Paired edits in a nanobody against the flagellar protein FliT

The target is FliT from Chitinibacter, a flagellar protein, possibly shown here as a single domain. Residues in both chains are numbered sequentially along the sequence shown.

Target sequence: MAVFEQTIAAHCALQQQLEYTLTLARTEQWDELHERVPALVAQMQSLPVALGGLNPAQQQQLAVCIQRTDELIQALQPVLQNWQTELARLLSNLNTEQKVHNAYQVRF

Starting nanobody: QVQLVESGGGLVQPGRSLRLSCAASGYLISLRAMAWYRQAPGKQRELVASINGNGNSDYADSVKGRFTISRDNGKNTVYLQMNSLKPEDTAVYYCNVYGSNYWGQGTQVTVSS

The predicted pose of the binder on its target:
Amino acid sequence: MAVFEQTIAAHCALQQQLEYTLTLARTEQWDELHERVPALVAQMQSLPVALGGLNPAQQQQLAVCIQRTDELIQALQPVLQNWQTELARLLSNLNTEQKVHNAYQVRF
Amino acid sequence: QVQLVESGGGLVQPGRSLRLSCAASGYLISLRAMAWYRQAPGKQRELVASINGNGNSDYADSVKGRFTISRDNGKNTVYLQMNSLKPEDTAVYYCNVYGSNYWGQGTQVTVSS
Repeated sequence: MAVFEQTIAAHCALQQQLEYTLTLARTEQWDELHERVPALVAQMQSLPVALGGLNPAQQQQLAVCIQRTDELIQALQPVLQNWQTELARLLSNLNTEQKVHNAYQVRF
Repeated sequence: QVQLVESGGGLVQPGRSLRLSCAASGYLISLRAMAWYRQAPGKQRELVASINGNGNSDYADSVKGRFTISRDNGKNTVYLQMNSLKPEDTAVYYCNVYGSNYWGQGTQVTVSS
């Protein structure tokens, strides 16, 4: 698969996961949302960087695709920050900080 | 709402070093690839360096071995270390969330004897 098509496909797959996660937030399905966060963050962090080899039409198509991805990531940022706050509160209440911290090694 | 602010530019002699910073707000840069571009007078803007969320980086041939892009996710900041500066590195340097419309205002780097 060419780098351009691979990059578009990665963004499309991520956008579907971002939209689903935002739906979980809207419908207050917090347990499922929180279980999905580590994989979602890893997916965002592994997005291909398409440098060179793109014609102008491909560059424009990719820019539009990336803009949509960034809009969804921006919408999700408050949810991710709130999740980190709730995790810290849970650790404080359970006094099991080491076990939970190791299981949730997602850093922003 | 997204804001990128570059700093660290200036006038330096050939062979010297500068370190540029790009402070971001309204966007968690740890989640996306970040890039530095530059634009010399009368020329098109060109990509200089990029770094993804995993820390993988890439460079234009003209700066490879001399420039290093890095990120500090805790400070939500991206850096460009520029060593062995040459007059042809003279340009306005821009920070960008790679591929997006989010750009900084730019910082001037001038390399002159």

The site on the target combines helices with the loop that joins them. The loop, centred on V49, A50 and L51, is largely hydrophobic. The helices present M44, I66 and I73 among polar side chains, chiefly Q45, Q67, Q74 and Q77, with one acidic residue, D70. In the starting model, CDR1 of the binder lies along the helices: Y27 hydrogen-bonds to D70, R32 forms a salt bridge with the same residue, and L31 packs against M44 and I73. In CDR2, N54 pairs backbone to backbone with Q45. In CDR3, Y98 covers the loop and Y102 hydrogen-bonds to Q74.

Every structure and every verdict below is a computed prediction; no affinity has been measured. Each candidate carries two edits and is compared with the baseline, the best design so far.

1. In silico, the candidate with G53V in CDR2 and G99A in CDR3 should lower affinity for the target, and by a wide margin. The baseline is kept. Both glycines sit at the edge of the interface, G53 near the target's Q45 and G99 near A63 and I66, and neither makes much contact. The model finds no reliable placement for the candidate, so there are no new contacts to compare. Added bulk at a glycine may be poorly tolerated, but the pair does not show which edit matters.

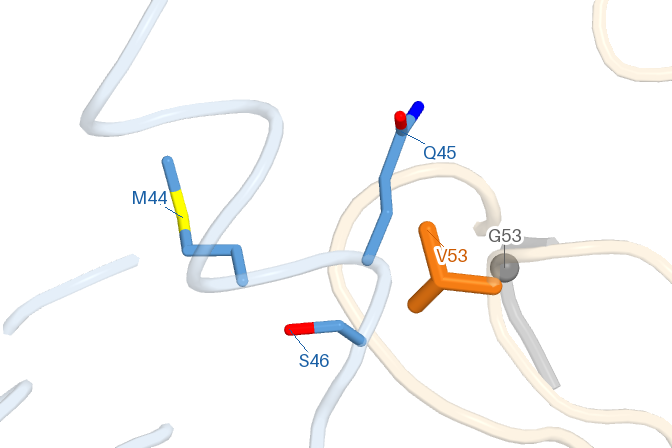
G53V in the binder, laid onto the earlier design's pose, near target residues M44, Q45 and S46 (old side chain gray, new one orange, target blue). The close-ups each come from a single predicted structure, whose polar contacts are dashed; a bond that most other predictions lack is treated as absent in the text.

2. For the candidate with Y27W in CDR1 and Y98F in CDR3, the binder is likely tighter than the baseline, and it becomes the new baseline. Y27 hydrogen-bonds to the target's D70 and packs on D70 and Q74; W27 gives up the hydrogen bond and keeps packing on D70. Y98 packs on V49, A50 and L51 and bonds to the backbone of A50; F98 loses that bond but still covers V49 and L51. Elsewhere, the S50 side chain now bonds to the backbone of V49 and that of N52 to the backbone of Q45, while Y102 loses its bond to Q74. A plausible reading is that less polar aromatics suit these surfaces, though the two edits are not separated.

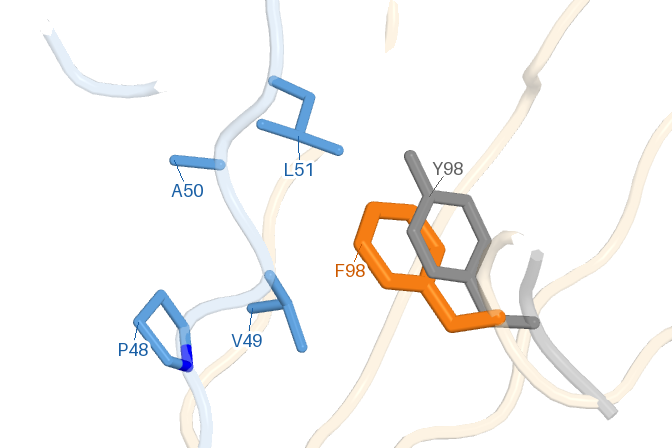
Y98F in the binder, beside target residues P48, V49, A50 and L51.

3. The variant with N56A in CDR2 and S100T in CDR3 is predicted to be a stronger binder than the baseline, and it is carried forward. Position 56 only grazes the target's V49, before and after. S100 sits close to I66 and D70 without packing firmly; T100 packs on Q67 and D70. Nearby, the N101 backbone gains a hydrogen bond to Q67, and Y102 regains its bond to Q74. The extra methyl group of threonine probably helps fill this spot, and the contacts point to S100T more than N56A, without proving it.

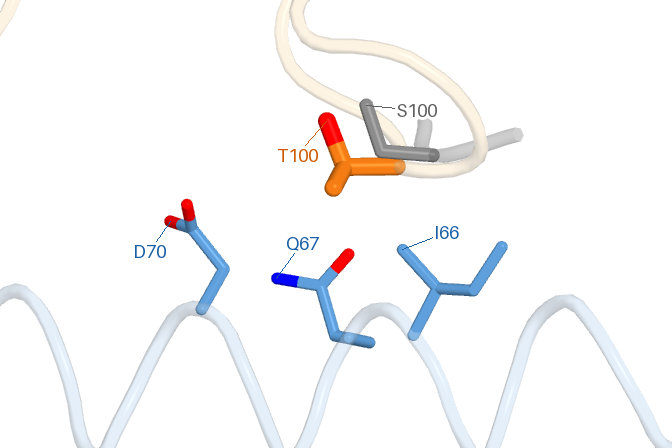
S100T in the binder, with target residues I66, Q67 and D70.

4. In silico, the candidate with N54R in CDR2 and Y102I in CDR3 should lower affinity for the target substantially, so the baseline stands. R54 keeps the backbone pairing with the target's Q45 and the packing there. Y102 hydrogen-bonds to Q67 and Q74, whereas I102 merely lies near D70 and Q74. The bonds from R32 to Q77 and from the N101 backbone to Q67 are also lost. Isoleucine cannot hydrogen-bond through its side chain, which likely contributes, although the arginine may also do harm.

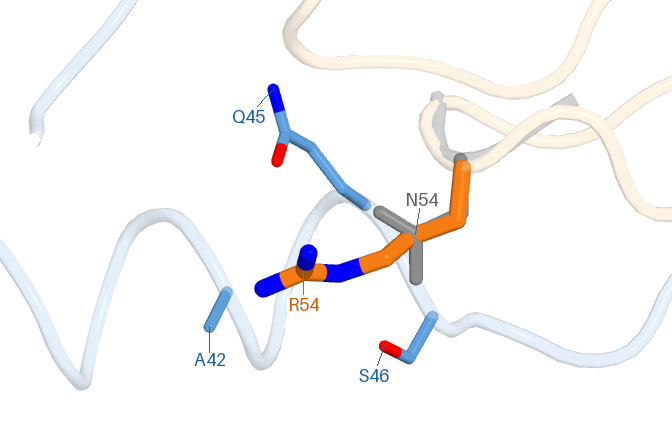
N54R in the binder, near target residues A42, Q45 and S46.

5. For the candidate with S30Q in CDR1 and Y102S in CDR3, the binder is likely on par with the baseline, which is retained. The S30 backbone loses its hydrogen bond to the target's Q45, and Q30 packs on L91 instead. Y102 gives up its bonds to Q67 and Q74, and S102 has no steady contact. The whole pose shifts: W27 leaves D70 for I73 and L76 and bonds to the backbone of I73, while L28 loses its contacts with Q77. The new contacts may offset the old ones, so the result says little about either position in the original pose.

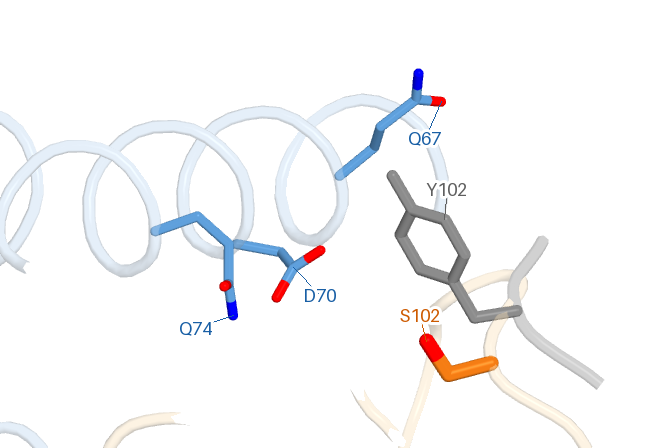
Y102S in the binder, with target residues Q67, D70 and Q74.

6. The variant with L28S in CDR1 and S50I in CDR2 is predicted to be a much weaker binder than the baseline, which is unchanged. L28 packs on the target's Q77 and Q81 and bonds to Q77 through its backbone; S28 turns to R107 and F108 near the chain's end. S50 hydrogen-bonds to the backbone of V49; I50 loses that bond and packs on V49 and L51. W27 also leaves D70, and N52 loses its contacts with Q45. Extra hydrophobic packing at position 50 apparently does not make up for these losses.

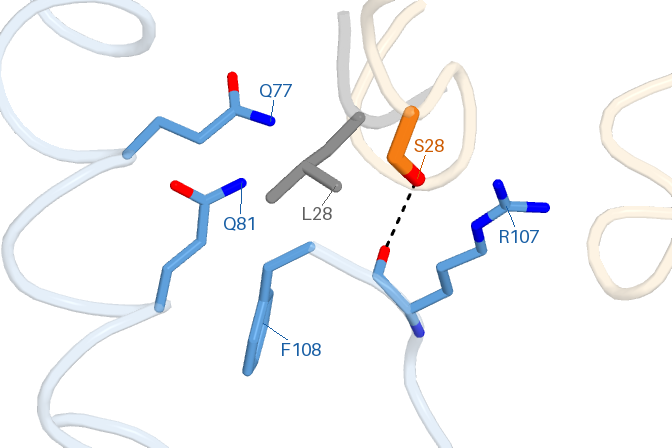
L28S in the binder, near target residues Q77, Q81, R107 and F108.

7. In silico, the candidate with W27Y in CDR1 and T100S in CDR3 should lower affinity for the target by a large amount, and the baseline stays. W27 packs on the target's D70 and Q74; Y27 bonds to D70 and packs on Q74. T100 packs on Q67 and D70, but S100 only approaches I66 and D70. R32 loses its bond to Q77, and N52 its contacts with Q45. Both edits shrink a side chain, and the reduced packing is a likely part of the cost.

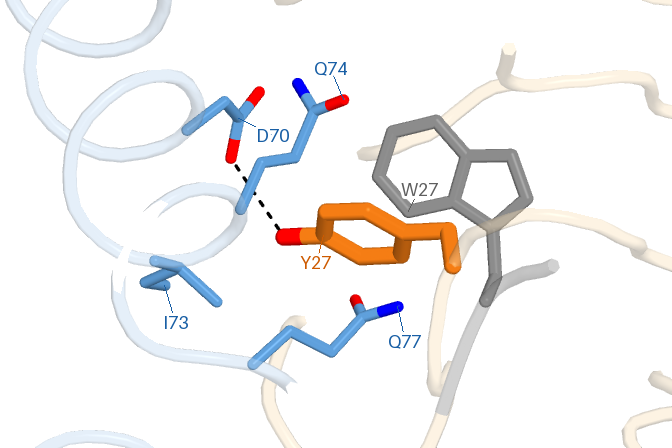
W27Y in the binder, with target residues D70, I73, Q74 and Q77.

8. For the candidate with W27Y in CDR1 and A56N in CDR2, the binder is likely looser than the baseline, which is kept. Y27 packs on the target's D70 and Q74 as W27 does, and adds a hydrogen bond to D70. Position 56 still only skirts V49. The losses lie elsewhere: the R32 bond to Q77 and the N101 backbone bond to Q67. The gained bond at position 27 evidently does not compensate, but the contacts do not say which edit causes the decline.

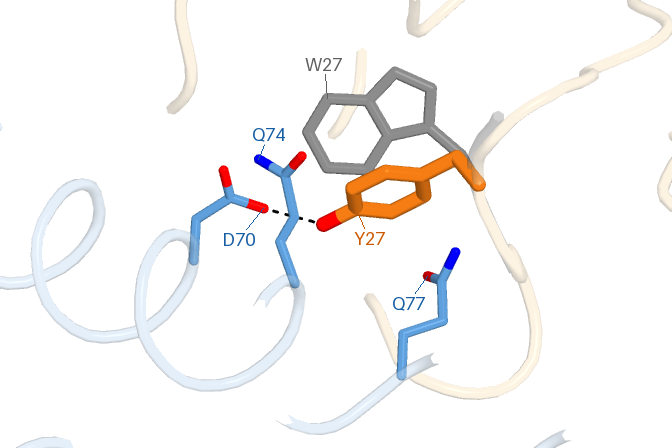
W27Y in the binder, this time alongside A56N, with target residues D70, Q74 and Q77.

9. The variant with R32V in CDR1 and Y102L in CDR3 is predicted to be a far weaker binder than the baseline, which remains in place. R32 forms a salt bridge with the target's D70, packs on I73 and bonds to Q77; Y102 bonds to Q67 and Q74. The model gives no dependable pose for the candidate. Valine and leucine can supply neither the charge nor the side-chain hydrogen bonds, a likely reason for the drop, though its division between the two positions is unknown.

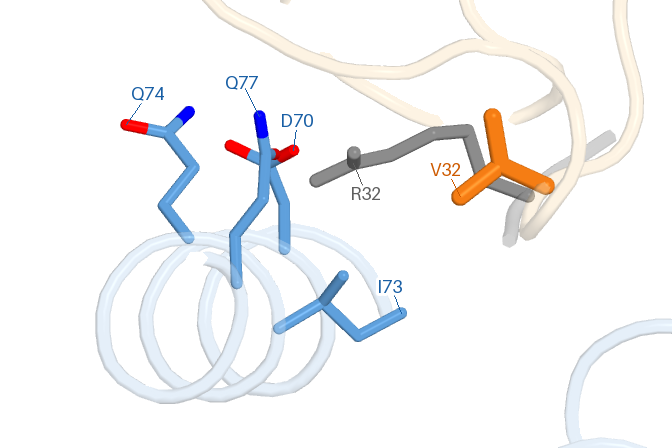
R32V in the binder, near target residues D70, I73, Q74 and Q77.

10. In silico, the candidate with F98W and Y102R, both in CDR3, should lower affinity for the target, and the baseline is not replaced. F98 packs on the target's V49 and L51; W98 keeps V49 but exchanges L51 for I66. Y102 gives up its bonds to Q67 and Q74, and R102 forms a salt bridge with D70. W27 loses its packing on D70, and N52 its packing on Q45. D70 is already paired with R32, so a second positive charge may add little.

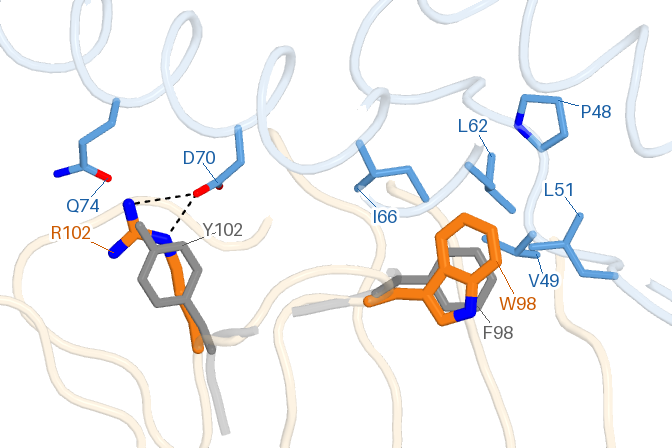
F98W and Y102R in the binder, among target residues P48, V49, L51, L62, I66, D70 and Q74.

11. For the candidate with G26R in CDR1 and N54D in CDR2, the binder is likely much looser than the baseline, which stands. The G26 backbone bonds to the target's Q77; R26 only comes near it. D54 keeps the backbone pairing with Q45 and also packs on S46. Around CDR1, L28 loses its backbone bond to Q77, L31 its packing on I73, and W27 moves from D70 to Q77. Since the losses cluster there, the large, charged side chain at position 26 is the likelier problem, but this is not isolated.

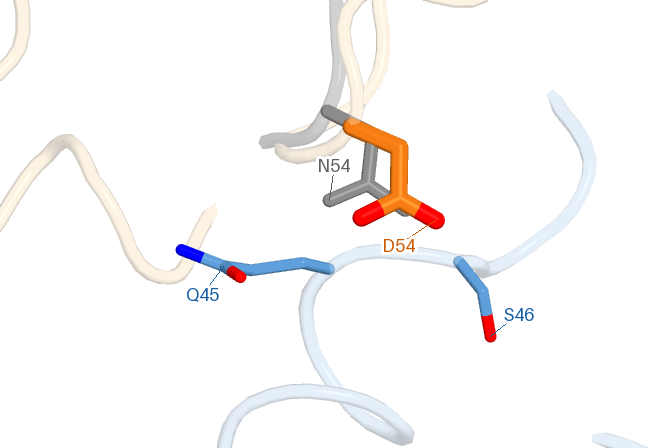
N54D in the binder, beside target residues Q45 and S46.

12. The variant with S50E and N52G, both in CDR2, is predicted to be a far weaker binder than the baseline, which is kept. The S50 side chain bonds to the backbone of the target's V49, and that of N52 to the backbones of Q45 and L47. No trustworthy pose emerges for the candidate. Glycine has no side chain to make the N52 bonds, and glutamate puts a charge beside a hydrophobic loop; either could explain the fall.

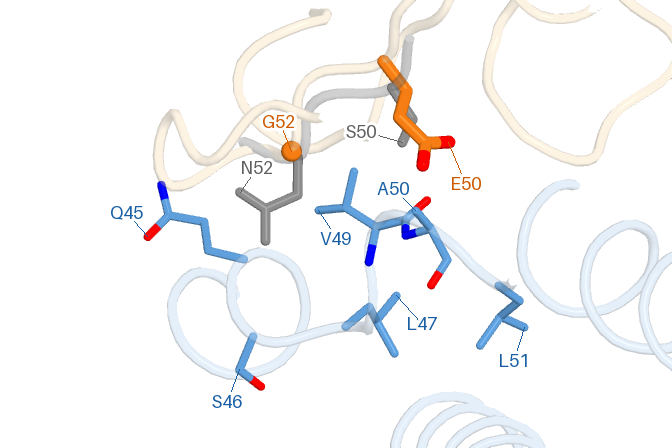
S50E and N52G in the binder, near target residues Q45, S46, L47, V49, A50 and L51.

13. In silico, the candidate with L31N in CDR1 and N101L in CDR3 should lower affinity for the target greatly, leaving the baseline as it is. L31 packs on the target's M44 and I73, and the N101 backbone bonds to Q67. The model cannot place the candidate with confidence. A polar asparagine is a poor match for the hydrophobic surface under L31, which may account for much of the loss; the effect of N101L is unclear.

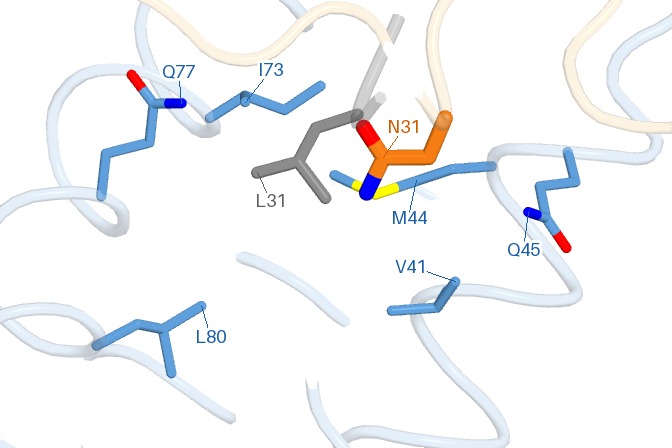
L31N in the binder, with target residues V41, M44, Q45, I73, Q77 and L80.

14. For the candidate with R32S in CDR1 and N101G in CDR3, the binder is likely far looser than the baseline, which is retained. R32 holds the target's D70 by a salt bridge and also contacts I73 and Q77, while the N101 backbone bonds to Q67. Again there is no reliable pose. Serine is short and uncharged, so it cannot replace the salt bridge, a probable cause that N101G nevertheless leaves unproven.

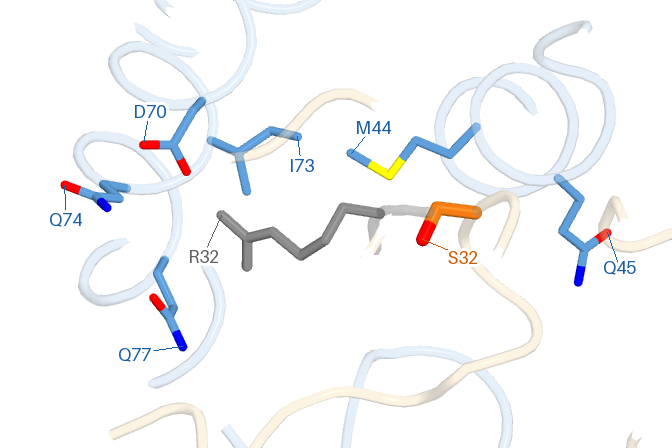
R32S in the binder, near target residues M44, Q45, D70, I73, Q74 and Q77.

15. The variant with D58A in CDR2 and G99Y in CDR3 is predicted to be a stronger binder than the baseline, and it becomes the new one. D58 packs on the target's V49 and A50; A58 keeps only A50. G99 barely reaches A63 and I66, while Y99 packs on L51, Q59, L62, A63 and I66. The broad new aromatic contact with a mostly hydrophobic surface is the likelier source of the gain, although removing the charge at position 58 may also help.

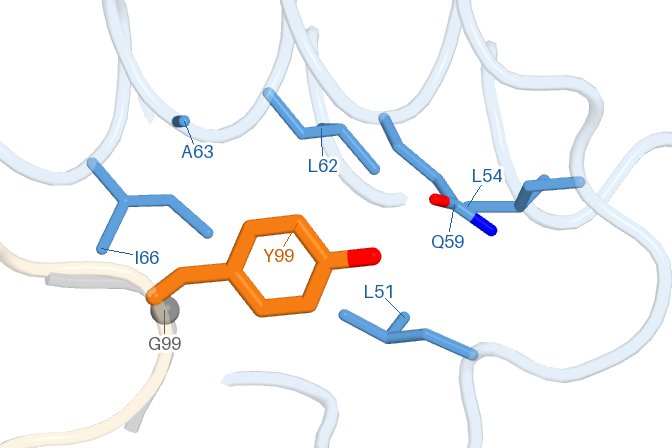
G99Y in the binder, among target residues L51, L54, Q59, L62, A63 and I66.

16. In silico, the candidate with S50Q in CDR2 and F98W in CDR3 should lower affinity for the target markedly, and the baseline is unchanged. Q50 packs on the target's V49 and L51 but loses the side-chain bond that S50 makes to the V49 backbone. W98 leaves V49 and L51 for L62 and I66, residues that Y99 already covers in the baseline. L28, L31 and the S30 backbone also lose contacts. The larger side chains may crowd this area, with no way to divide the blame.

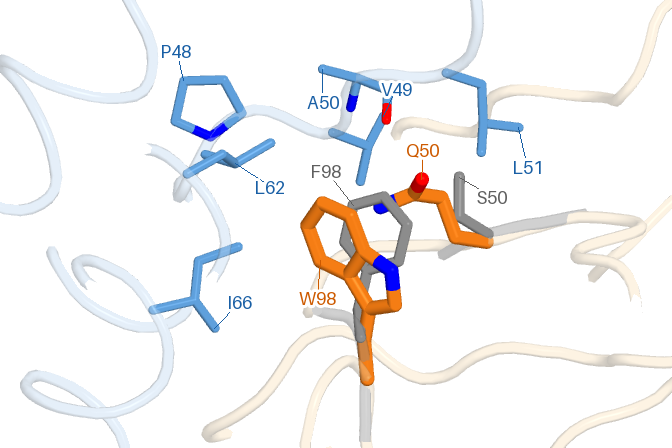
F98W and S50Q in the binder, near target residues P48, V49, A50, L51, L62 and I66.

17. For the candidate with N52T in CDR2 and F98Y in CDR3, the binder is likely much looser than the baseline, which stays. The N52 side chain bonds to the backbones of the target's Q45 and L47 and packs on Q45 and S46; F98 packs on V49 and L51. The candidate has no confident placement. Threonine is shorter than asparagine and lacks its amide, so it may fail to keep both bonds, but the tyrosine cannot be ruled out.

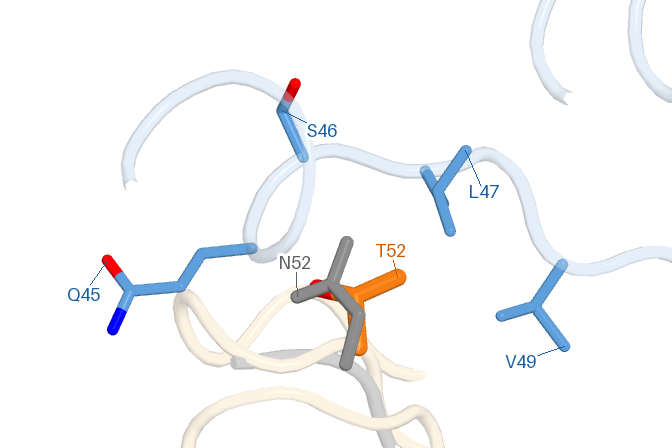
N52T in the binder, with target residues Q45, S46, L47 and V49.

18. The variant with I51R and N54D, both in CDR2, is predicted to be a weaker binder than the baseline, which is kept. Position 51 only brushes the target's V49, with either side chain. D54 keeps the backbone pairing with Q45 and adds packing on S46. The listed contacts therefore do not explain the decline.

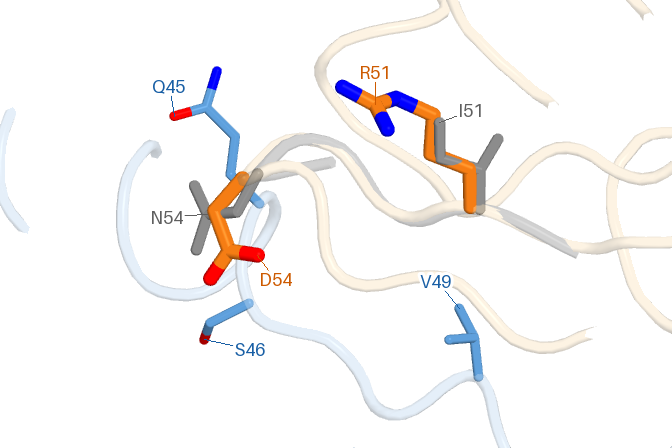
N54D and I51R in the binder, near target residues Q45, S46 and V49.

19. In silico, the candidate with F98Y and T100L, both in CDR3, should not alter affinity for the target appreciably, so the baseline is not replaced. Y98 packs on the target's P48, V49, A50 and I66 and bonds to the backbone of A50. L100 keeps Q67 and D70 and adds A63 and I66. Against this, W27 loses its packing on Q74, the S30 backbone its bond to Q45, and A58 its contact with A50. Local gains and distant losses may roughly cancel.

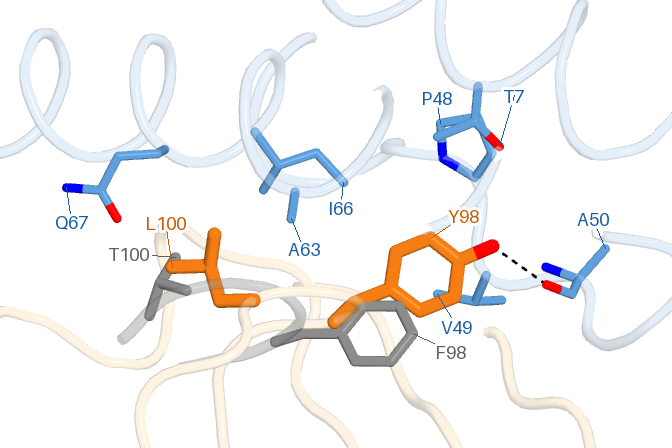
F98Y and T100L in the binder, among target residues T7, P48, V49, A50, A63, I66 and Q67.

The best design overall is the candidate from paragraph 15. It carries Y27W, N56A, D58A, Y98F, G99Y and S100T, and is predicted to bind far better than the starting nanobody.

Final nanobody: QVQLVESGGGLVQPGRSLRLSCAASGWLISLRAMAWYRQAPGKQRELVASINGNGASAYADSVKGRFTISRDNGKNTVYLQMNSLKPEDTAVYYCNVFYTNYWGQGTQVTVSS

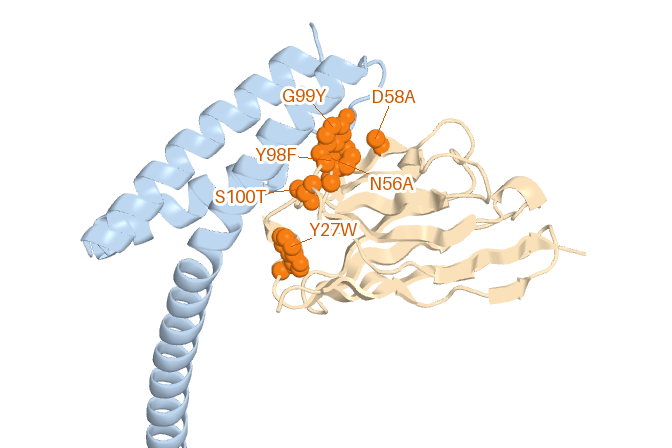
The whole final complex, with the target pale blue, the binder pale orange, and the side chains that differ from the start shown as orange spheres.

Taken together, the predictions favor a binder that matches each part of this site in kind. Because every candidate carries two edits, these lessons are tendencies rather than isolated effects.

Along the helices, position 32 favors arginine, whose positive charge meets the target's D70; both uncharged replacements come with large predicted losses. Position 31 favors a hydrophobic side chain against M44 and I73, and position 28 seems to favor leucine near Q77 and Q81, each on the evidence of one candidate. Position 27 favors tryptophan: its arrival accompanies a gain, and both returns to tyrosine accompany losses.

In CDR2, small or compact polar residues do best. S50 and N52 reach the target's backbone through their side chains, and every replacement tried at either position coincides with a large loss. N54 is best left alone, although its backbone pairing with Q45 survives both arginine and aspartate.

In CDR3, position 99 favors a broad aromatic against L51, L62, A63 and I66. Position 98 favors phenylalanine over tryptophan; tyrosine gives mixed results. At position 100, threonine looks better than serine, and leucine may serve as well. Y102 offers useful hydrogen bonds to Q67 and Q74, but it is not clearly essential, since serine is tolerated when the pose shifts.

The predictions advise against removing the charge at position 32, placing bulk or charge at position 50, and enlarging G26 or G53, the glycine evidence being the thinnest. A new contact is also no guarantee of a gain: several candidates add a hydrogen bond, or even a salt bridge, and still fall behind because contacts elsewhere are lost.